The target was guanylate kinase from Lachnospiraceae.

Target sequence: MGNIYCIMGKSASGKDTIYKRLLDLQPVSLRSIVTYTTRPIRSEEQDGVEYKFVTFDVLKKMRKQGVVIEERCYHTVHGDWYYFTADDGQIKDDETYLLVQTPEGYKALRDYFGRSRVRPLYIEVEDGLRLARAVERERLEAIPRYAELCRRYIADEADFAEPVLLSLGIEKRYQNADFDKCIAELSEDLKEFLKASRQNEAAGKGEPGKLIYPPKNK

Starting binder sequence: SKEEVIKVMEEIAEYLDKGEYFKAAKLAIESIKKMGKEPLKNPLFMKLLKVALKFVKEEYEKGELKGVSEEEAKKYIELAKKVIESAKKQ

Predicted complex (target, then binder):
């Protein structure tokens, strides 16, 4: 059975860059999951690529069918925009997936698919470095949004508080002060996770109706 | 309290978004006077103060700083420099 890897991290941790690099690098076979949104498609986007762009009525139907695994709502000046993950046939039992998630989304996926299948990849950067990156990026923008940066900081302090990480069983943290080292460590761990998964499958699976040879040492 | 620092940071950030850099810097300095070390412990607060100071200094040097006396502007520029320099030694 393949794994579902959830990349998580505070704003400006580099989690989205790590996500893209791992999908390009393919240290193991990794597939993306196309999630859903009710926001309007943009001119540079293609339906089924960045998101599956659906109406709120479609979301309501999918909720009723019990296939919405997790969802978030953002209250924008243009109205309410939903982003959600659904069990729509994309996710195959023997394939391995990578996606970016919130802690709440990771928990929902874990509860839906099982704790043994859904695994966290927590990306961490010390606050001083992470916030320096975030503030410098805003300072260089034509229209800086420091209030939004501050709101994301406040939300991250709550969403990624140490008790939250502990309750989610997040033990290993991938330090992204050095991007190349972070990618190398993630790649090595993904390969080790695949080896462990194959060893567990071989031990627990057994050949159907083909185990005929006698015990050697008993 | 930590909640008070958060509220002040949000106000500073809103001044920065409006281009009201002197108001942002003044609020940051006055908050340190009122709350002591607590704002200095927040890494985002210190970075917002540095941004505010950078723009205030630029506007002051260009003669574009409005709605504040030259004496008051110099006062807060020097206070902000002292706060930032003190924080480097920690």
């Amino acid at each position: 059975m393949g794994n579902i890897y959830c990349i998580m991290g505070k704003s400006a941790s580099g989690k989205d860059t790590i996500y893209k690099r791992l999908l390009d690098l393919q240290p193991v076979s990794l597939r993306s999951i196309v999630t859903y949104t009710t926001r309007p498609i943009r001119s540079e986007e293609q339906d089924g690529v960045e998101y599956k762009f659906v109406t709120f009525d479609v979301l309501k139907k999918m909720r009723k069918q019990g296939v919405v695994i997790e969802e978030r709502c953002y209250h924008t000046v243009h109205g309410d925009w939903y982003y959600f993950t659904a069990d729509d046939g994309q996710i195959k039992d023997d394939e391995t997936y990578l996606l970016v998630q919130t802690p709440e989304g990771y928990k929902a996926l874990r509860d839906y698919f099982g704790r043994s299948r859904v695994r966290p990849l927590y990306i961490e950067v010390e606050d001083g470095l992470r916030l320096a990156r975030a503030v410098e990026r805003e300072r260089l923008e034509a229209i800086p949004r420091y209030a939004e940066l501050c709101r994301r900081y406040i939300a991250d302090e709550a969403d990624f508080a140490e008790p939250v990480l502990l309750s989610l069983g997040i033990e290993k943290r991938y330090q992204n002060a050095d991007f190349d080292k972070c990618i190398a460590e993630l790649s090595e761990d993904l390969k080790e996770f695949l080896k462990a998964s194959r060893q567990n499958e071989a031990a627990g699976k057994g050949e159907p109706g083909k185990l005929i040879y006698p015990p050697k040492n008993k | 309290s930590k909640e008070e620092v958060i509220k002040v940071m949000e106000e500073i950030a809103e001044y920065l978004d409006k281009g009201e850099y002197f108001k942002a810097a003044k609020l940051a300095i006055e908050s340190i006077k009122k709350m002591g070390k607590e704002p200095l412990k927040n890494p985002l607060f210190m970075k917002l103060l540095k941004v505010a100071l950078k723009f205030v200094k630029e506007e002051y040097e260009k003669g574009e700083l409005k709605g504040v006396s030259e004496e008051e502007a110099k006062k807060y520029i020097e206070l902000a420099k002292k706060v930032i320099e003190s924080a480097k030694k920690q």

All structures and binding outcomes described here were predicted by computation, not measured.

The first mutant, A13L, had far weaker predicted binding than the starting sequence, which served as the parent. Binder Ala13, in helix 1, had rested against target Tyr146 and Ala147, and with leucine there the complex could not be modelled reliably. The larger side chain probably did not fit where the two surfaces came so close.

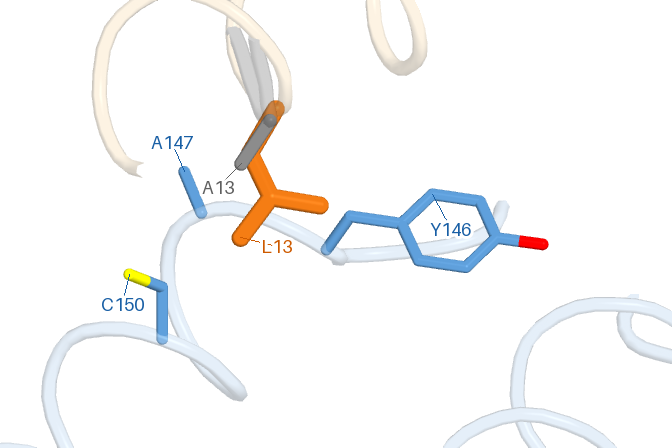
A13L laid onto the parent pose near target Tyr146, Ala147 and Cys150, with the old side chain gray, the new one orange and target residues blue. The close-ups each come from a single predicted structure, whose polar contacts are dashed; the text counts only contacts that most of the models share.

The change D17I also reduced predicted binding sharply. Binder Asp17 had lain against target Arg145 and Tyr146 and formed hydrogen bonds to the backbone of Tyr146 and Ala147. Aspartate suits the exposed backbone amides at the start of a helix, whereas an isoleucine side chain cannot bond to them, which may explain why no dependable binding mode emerged.

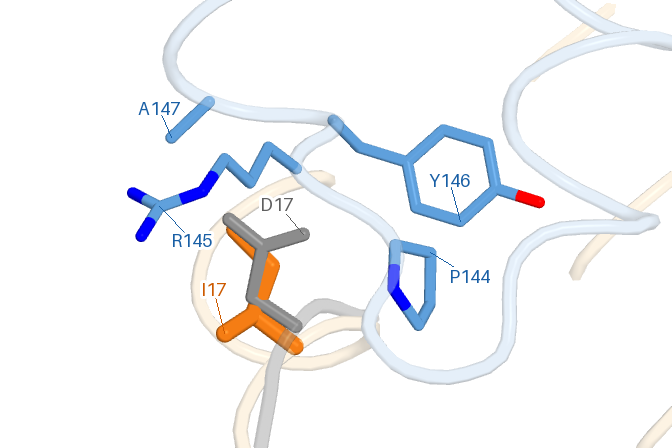
D17I overlaid on the parent pose beside target Arg145, Tyr146 and Ala147.

Leucine at the same position, D17L, underperformed badly in silico and left the binder's placement uncertain. Leucine roughly resembles aspartate in shape, so the result suggested that filling the space beside target Tyr146 and Ala147 was not enough without the hydrogen bonds.

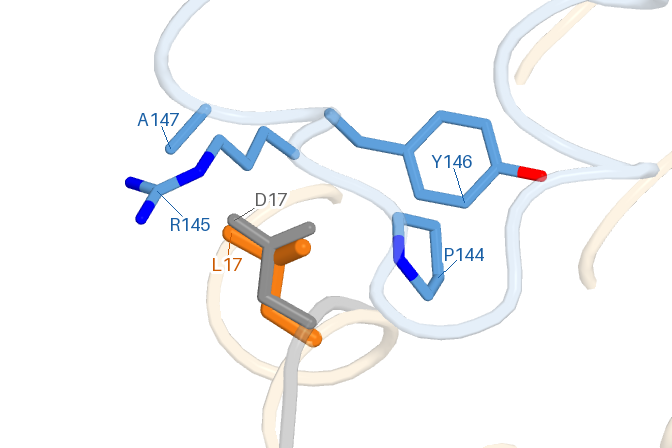
D17L placed on the parent pose next to target Arg145, Tyr146 and Ala147.

In binder helix 4, L48V was predicted to be very harmful. Leu48 had only grazed target Tyr146, yet the valine mutant yielded no convincing complex. So slight a contact did not explain the loss, although a shorter, beta-branched residue might have disturbed the helix or the binder's own packing.

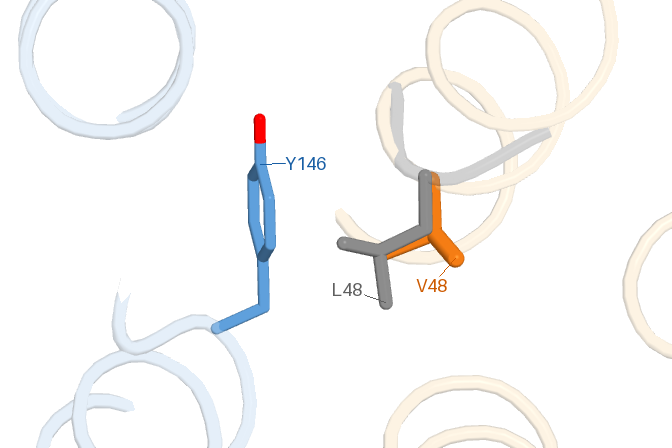
L48V superimposed on the parent pose near target Tyr146.

The double mutant D17P and L44M showed greatly reduced predicted binding, with no reliable docked arrangement. Proline removed the side chain that bonded to the target backbone and could also have distorted helix 1. Methionine replaced a leucine seated among target Leu131, Leu149, Cys150 and Tyr153. The effects of the two changes could not be separated.

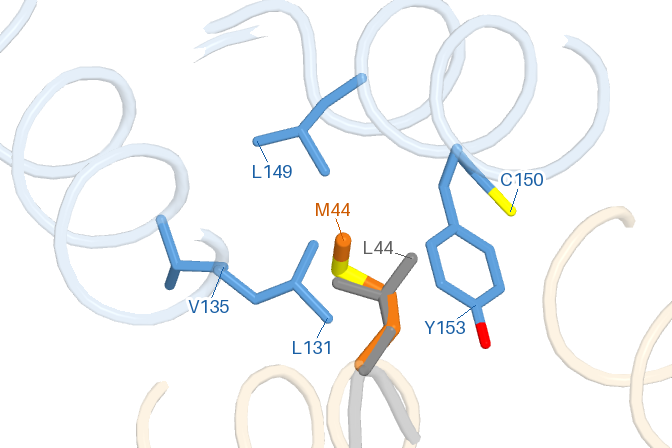
L44M laid onto the parent pose among target Leu131, Val135, Leu149, Cys150 and Tyr153.

With K54E, predicted binding improved. Binder Lys54, in helix 4, had held a positive charge close to target Arg139. Glutamate kept the contact and turned a likely repulsion into a salt bridge, while binder Glu58 gained its own salt bridge to the same arginine. Better charge matching was the probable cause, and this mutant became the parent sequence.

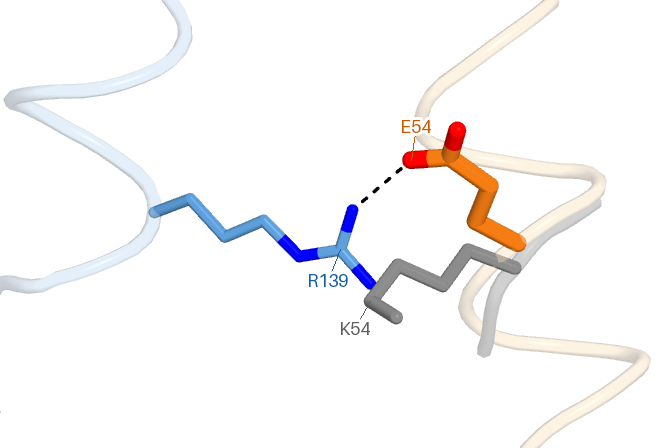
K54E beside target Arg139.

The mutant E54W underperformed the new parent by a wide margin in silico and could not be placed with confidence. Tryptophan gave up the salt bridge to target Arg139. Since even lysine had supported a modelled complex here, the bulk of the ring probably mattered as well as the lost charge.

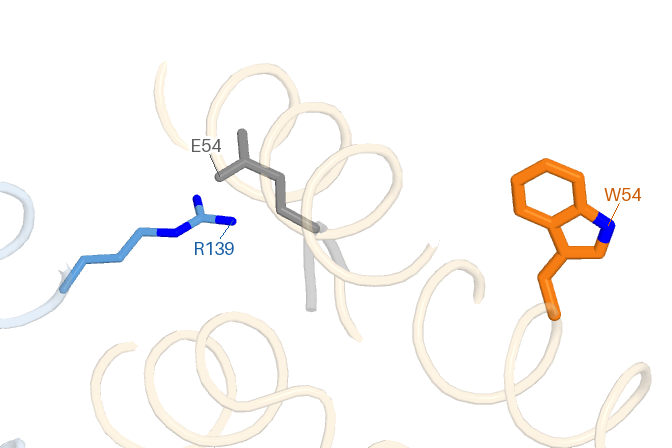
E54W overlaid on the parent pose beside target Arg139.

Combining A13V and D17V made predicted binding much weaker, and no trustworthy complex was obtained. One valine added bulk against target Tyr146 and Ala147, and the other could not hydrogen-bond to their backbone. Earlier single changes at both binder positions suggested that either might have been responsible.

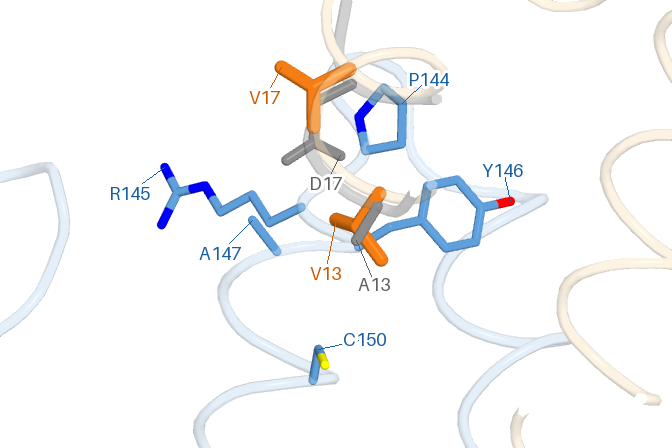
A13V and D17V on the parent pose near target Arg145, Tyr146, Ala147 and Cys150.

Predicted binding was also severely reduced by E58W. Binder Glu58 had formed a salt bridge with target Arg139, while the tryptophan mutant had no well-defined position on the target. Either the missing charge or the large ring could have contributed, so this did not show that the bridge itself was essential.

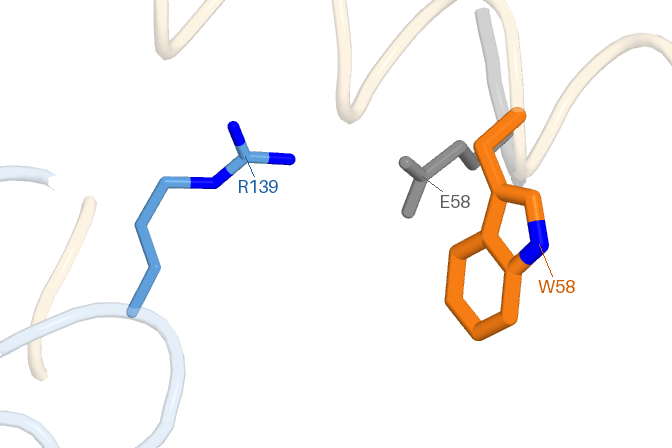
E58W near target Arg139.

The change K47Y left predicted binding essentially unchanged and was not kept. In the parent sequence, binder Lys47 touched target Gly128, Ala132 and Val135. Tyrosine retained the latter two and exchanged Gly128 for Leu131. This nonpolar helix face apparently had room for a ring but offered it no net advantage.

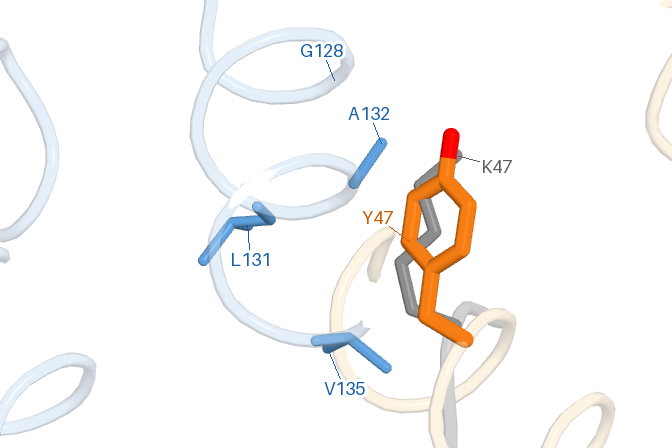
K47Y against target Gly128, Leu131, Ala132 and Val135.

Together, E14W and D17Q were predicted to be highly harmful, leaving no credible binding mode. Binder Glu14 had made only glancing contact with target Ala147, whereas Asp17 had bonded to the target backbone. Glutamine can form hydrogen bonds but is longer and uncharged, making it a plausible cause, though the tryptophan could not be ruled out.

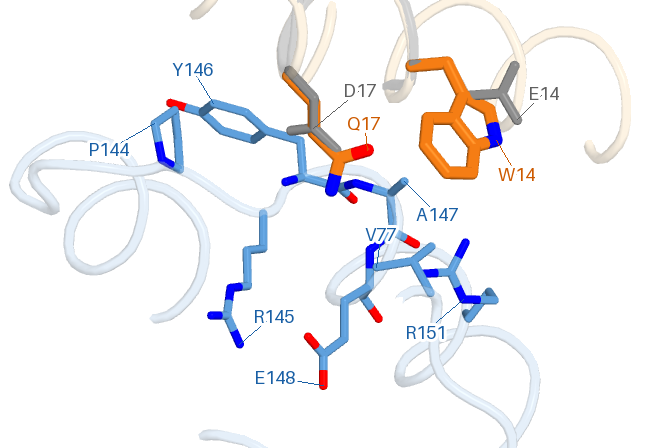
E14W and D17Q laid onto the parent pose near target residues including Arg145, Tyr146, Ala147, Glu148 and Arg151.

For D17Y, predicted binding was far weaker than for the parent sequence, and the docking was again uncertain. Tyrosine carries a hydroxyl, but at the end of a large ring. It probably could not reproduce the short reach from aspartate to the backbone of target Tyr146 and Ala147.

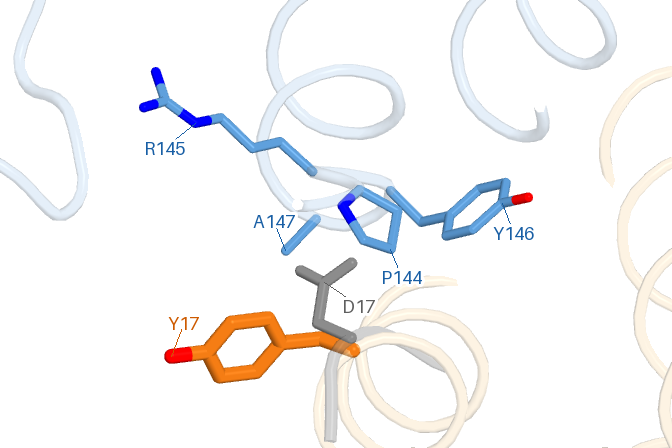
D17Y superimposed on the parent pose beside target Arg145, Tyr146 and Ala147.

The mutant V56A outperformed the parent sequence in silico. Neither valine nor alanine at this helix 4 position made a consistent target contact, and the salt bridge from binder Glu58 to target Arg139 was lost, so the contacts did not explain the gain. Alanine's preference for helices may have helped indirectly. V56A was carried forward alongside K54E.

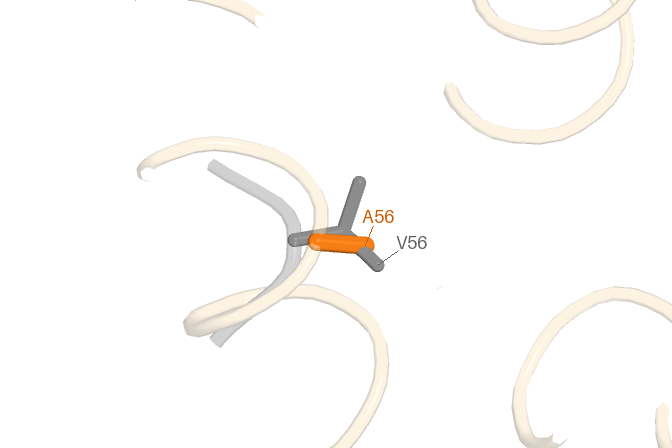
V56A, with no target residue near enough to be drawn.

Next door, F55I was predicted to be harmless but brought no clear benefit. Binder Phe55 had leaned on target Arg139, which isoleucine only brushed, suggesting that the aromatic contact was dispensable. The parent sequence kept its phenylalanine.

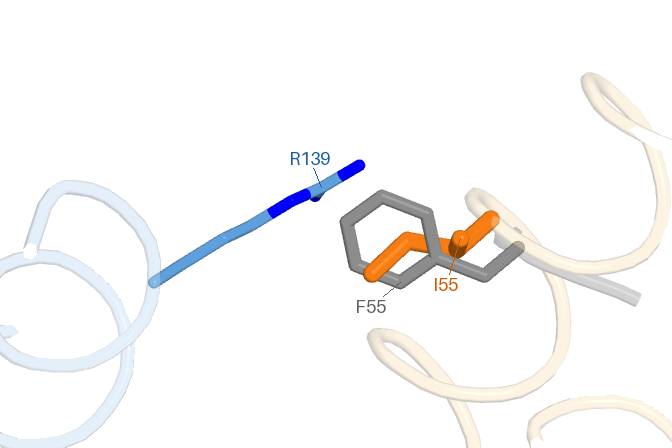
F55I next to target Arg139.

With A13S, predicted binding stayed about the same, and the change was not adopted. Serine preserved alanine's contacts with target Tyr146 and Ala147, although binder Met9 lost touch with target Cys150. Set against the leucine result, this suggested that small size mattered more at position 13 than a nonpolar side chain.

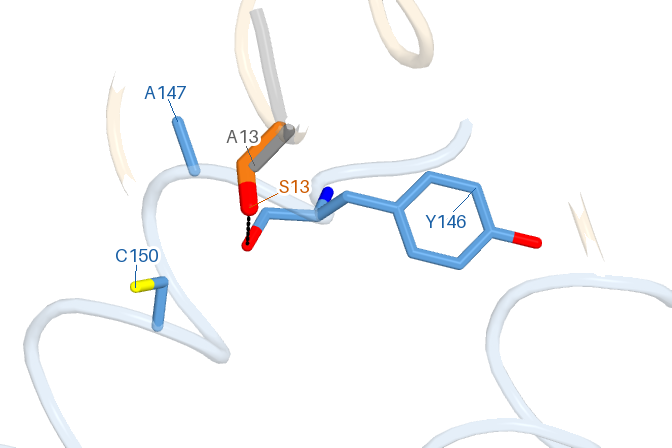
A13S facing target Tyr146, Ala147 and Cys150.

The change L44Q reduced predicted binding drastically and gave no reliable complex. Binder Leu44 had occupied the hydrophobic patch formed by target Leu131, Leu149, Cys150 and Tyr153. Burying a polar amide there was probably costly, because it would have to shed water with few hydrogen-bond partners in return.

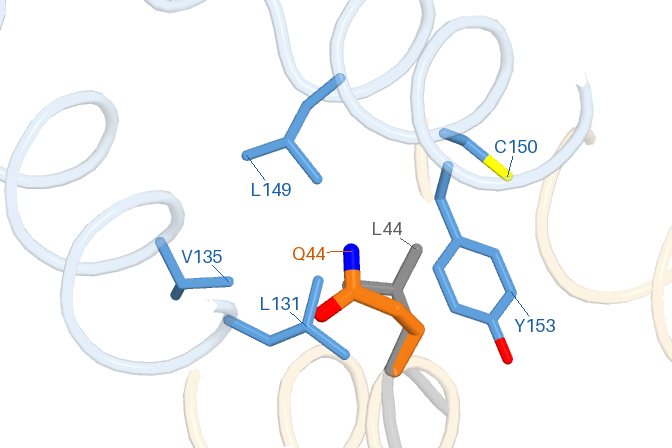
L44Q overlaid on the parent pose among target Leu131, Val135, Leu149, Cys150 and Tyr153.

The mutant E54S roughly matched the parent sequence in silico. Serine replaced the salt bridge to target Arg139 with a hydrogen bond, so a small polar partner seemed sufficient. The earlier gain from K54E may therefore have owed much to removing the lysine's positive charge. Glutamate was retained.

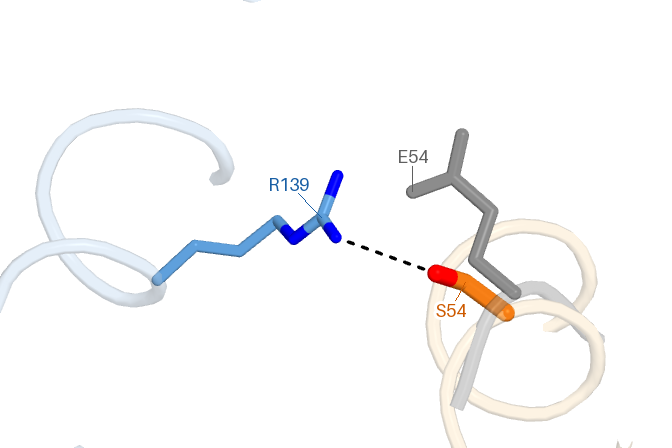
E54S alongside target Arg139.

Pairing K47A with F55I gave stronger predicted binding, and both changes were kept. Binder Lys47 had touched target Gly128 and Ala132 in this parent; alanine met target Val135 instead, and Ile55 maintained the contact with target Arg139. Binder Pro43 gained a contact with target Asp127, as did binder Val51 with target Arg139. On the other hand, binder Met9 and Asn42 lost their packing against target Cys150 and Tyr153, respectively, and binder Glu54 came near the like charge of target Glu136.

Because F55I alone had been neutral in the same parent, the gain appeared to require K47A, perhaps because a shorter side chain let helix 4 settle differently. Whether K47A would have helped without F55I was not tested.

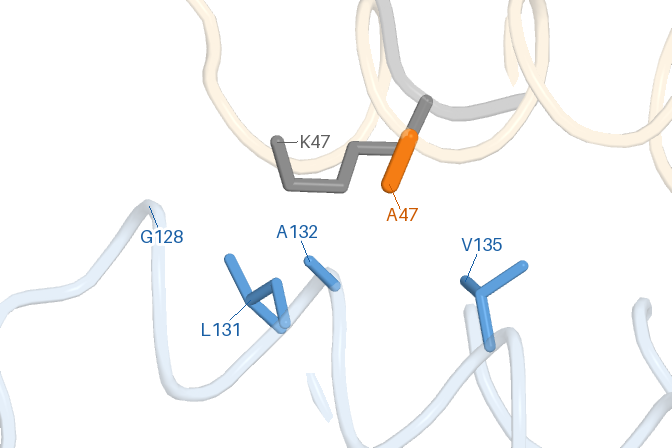
K47A opposite target Gly128, Leu131, Ala132 and Val135.

The best design overall carried K47A, K54E, F55I and V56A. It far outperformed the starting sequence in silico, and its interface was predicted with confidence.

Final binder sequence: SKEEVIKVMEEIAEYLDKGEYFKAAKLAIESIKKMGKEPLKNPLFMALLKVALEIAKEEYEKGELKGVSEEEAKKYIELAKKVIESAKKQ

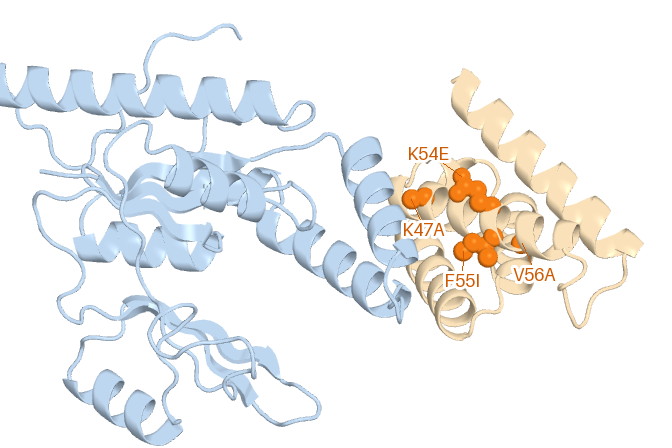
The whole final complex, with the target pale blue, the binder pale orange and side chains that differ from the start as orange spheres.

The predictions favored a binder that met three neighboring features of the target. The first was the start of the helix at target Tyr146 and Ala147, where binder Asp17 bonded to the backbone and binder Leu16 lay against the tyrosine. Every mutant lacking that aspartate had much weaker predicted binding, although only isoleucine, leucine and tyrosine were tested alone. Binder position 13 faced the same spot and appeared to need a small residue, with alanine and serine both accepted.

The second was the hydrophobic patch of target Leu131, Leu149, Cys150 and Tyr153, which favored leucine at binder position 44 over polar glutamine. Around it, binder Ile6 and Glu10 met target Ile154, binder Met9 and Asn42 engaged target Tyr153 through packing and a hydrogen bond, respectively, and binder Pro43 touched target Asp127 and Leu131. These supporting positions were never varied, so their preferences remained unknown. Nearby, alanine at binder position 47, accompanied by Ile55, did best opposite target Val135.

The third was target Arg139, contacted in the final complex by binder Val51, Glu54, Ile55 and Glu58. The predictions favored glutamate or serine at position 54, accepted phenylalanine or isoleucine at 55, and supported keeping Glu58, although its salt bridge came and went. Away from the main contacts, they favored Ala56 and retaining Leu48 in the binder. They argued against bulk at position 13, replacing Asp17, a polar amide at 44, a positive charge facing target Arg139, and tryptophan at 54 or 58.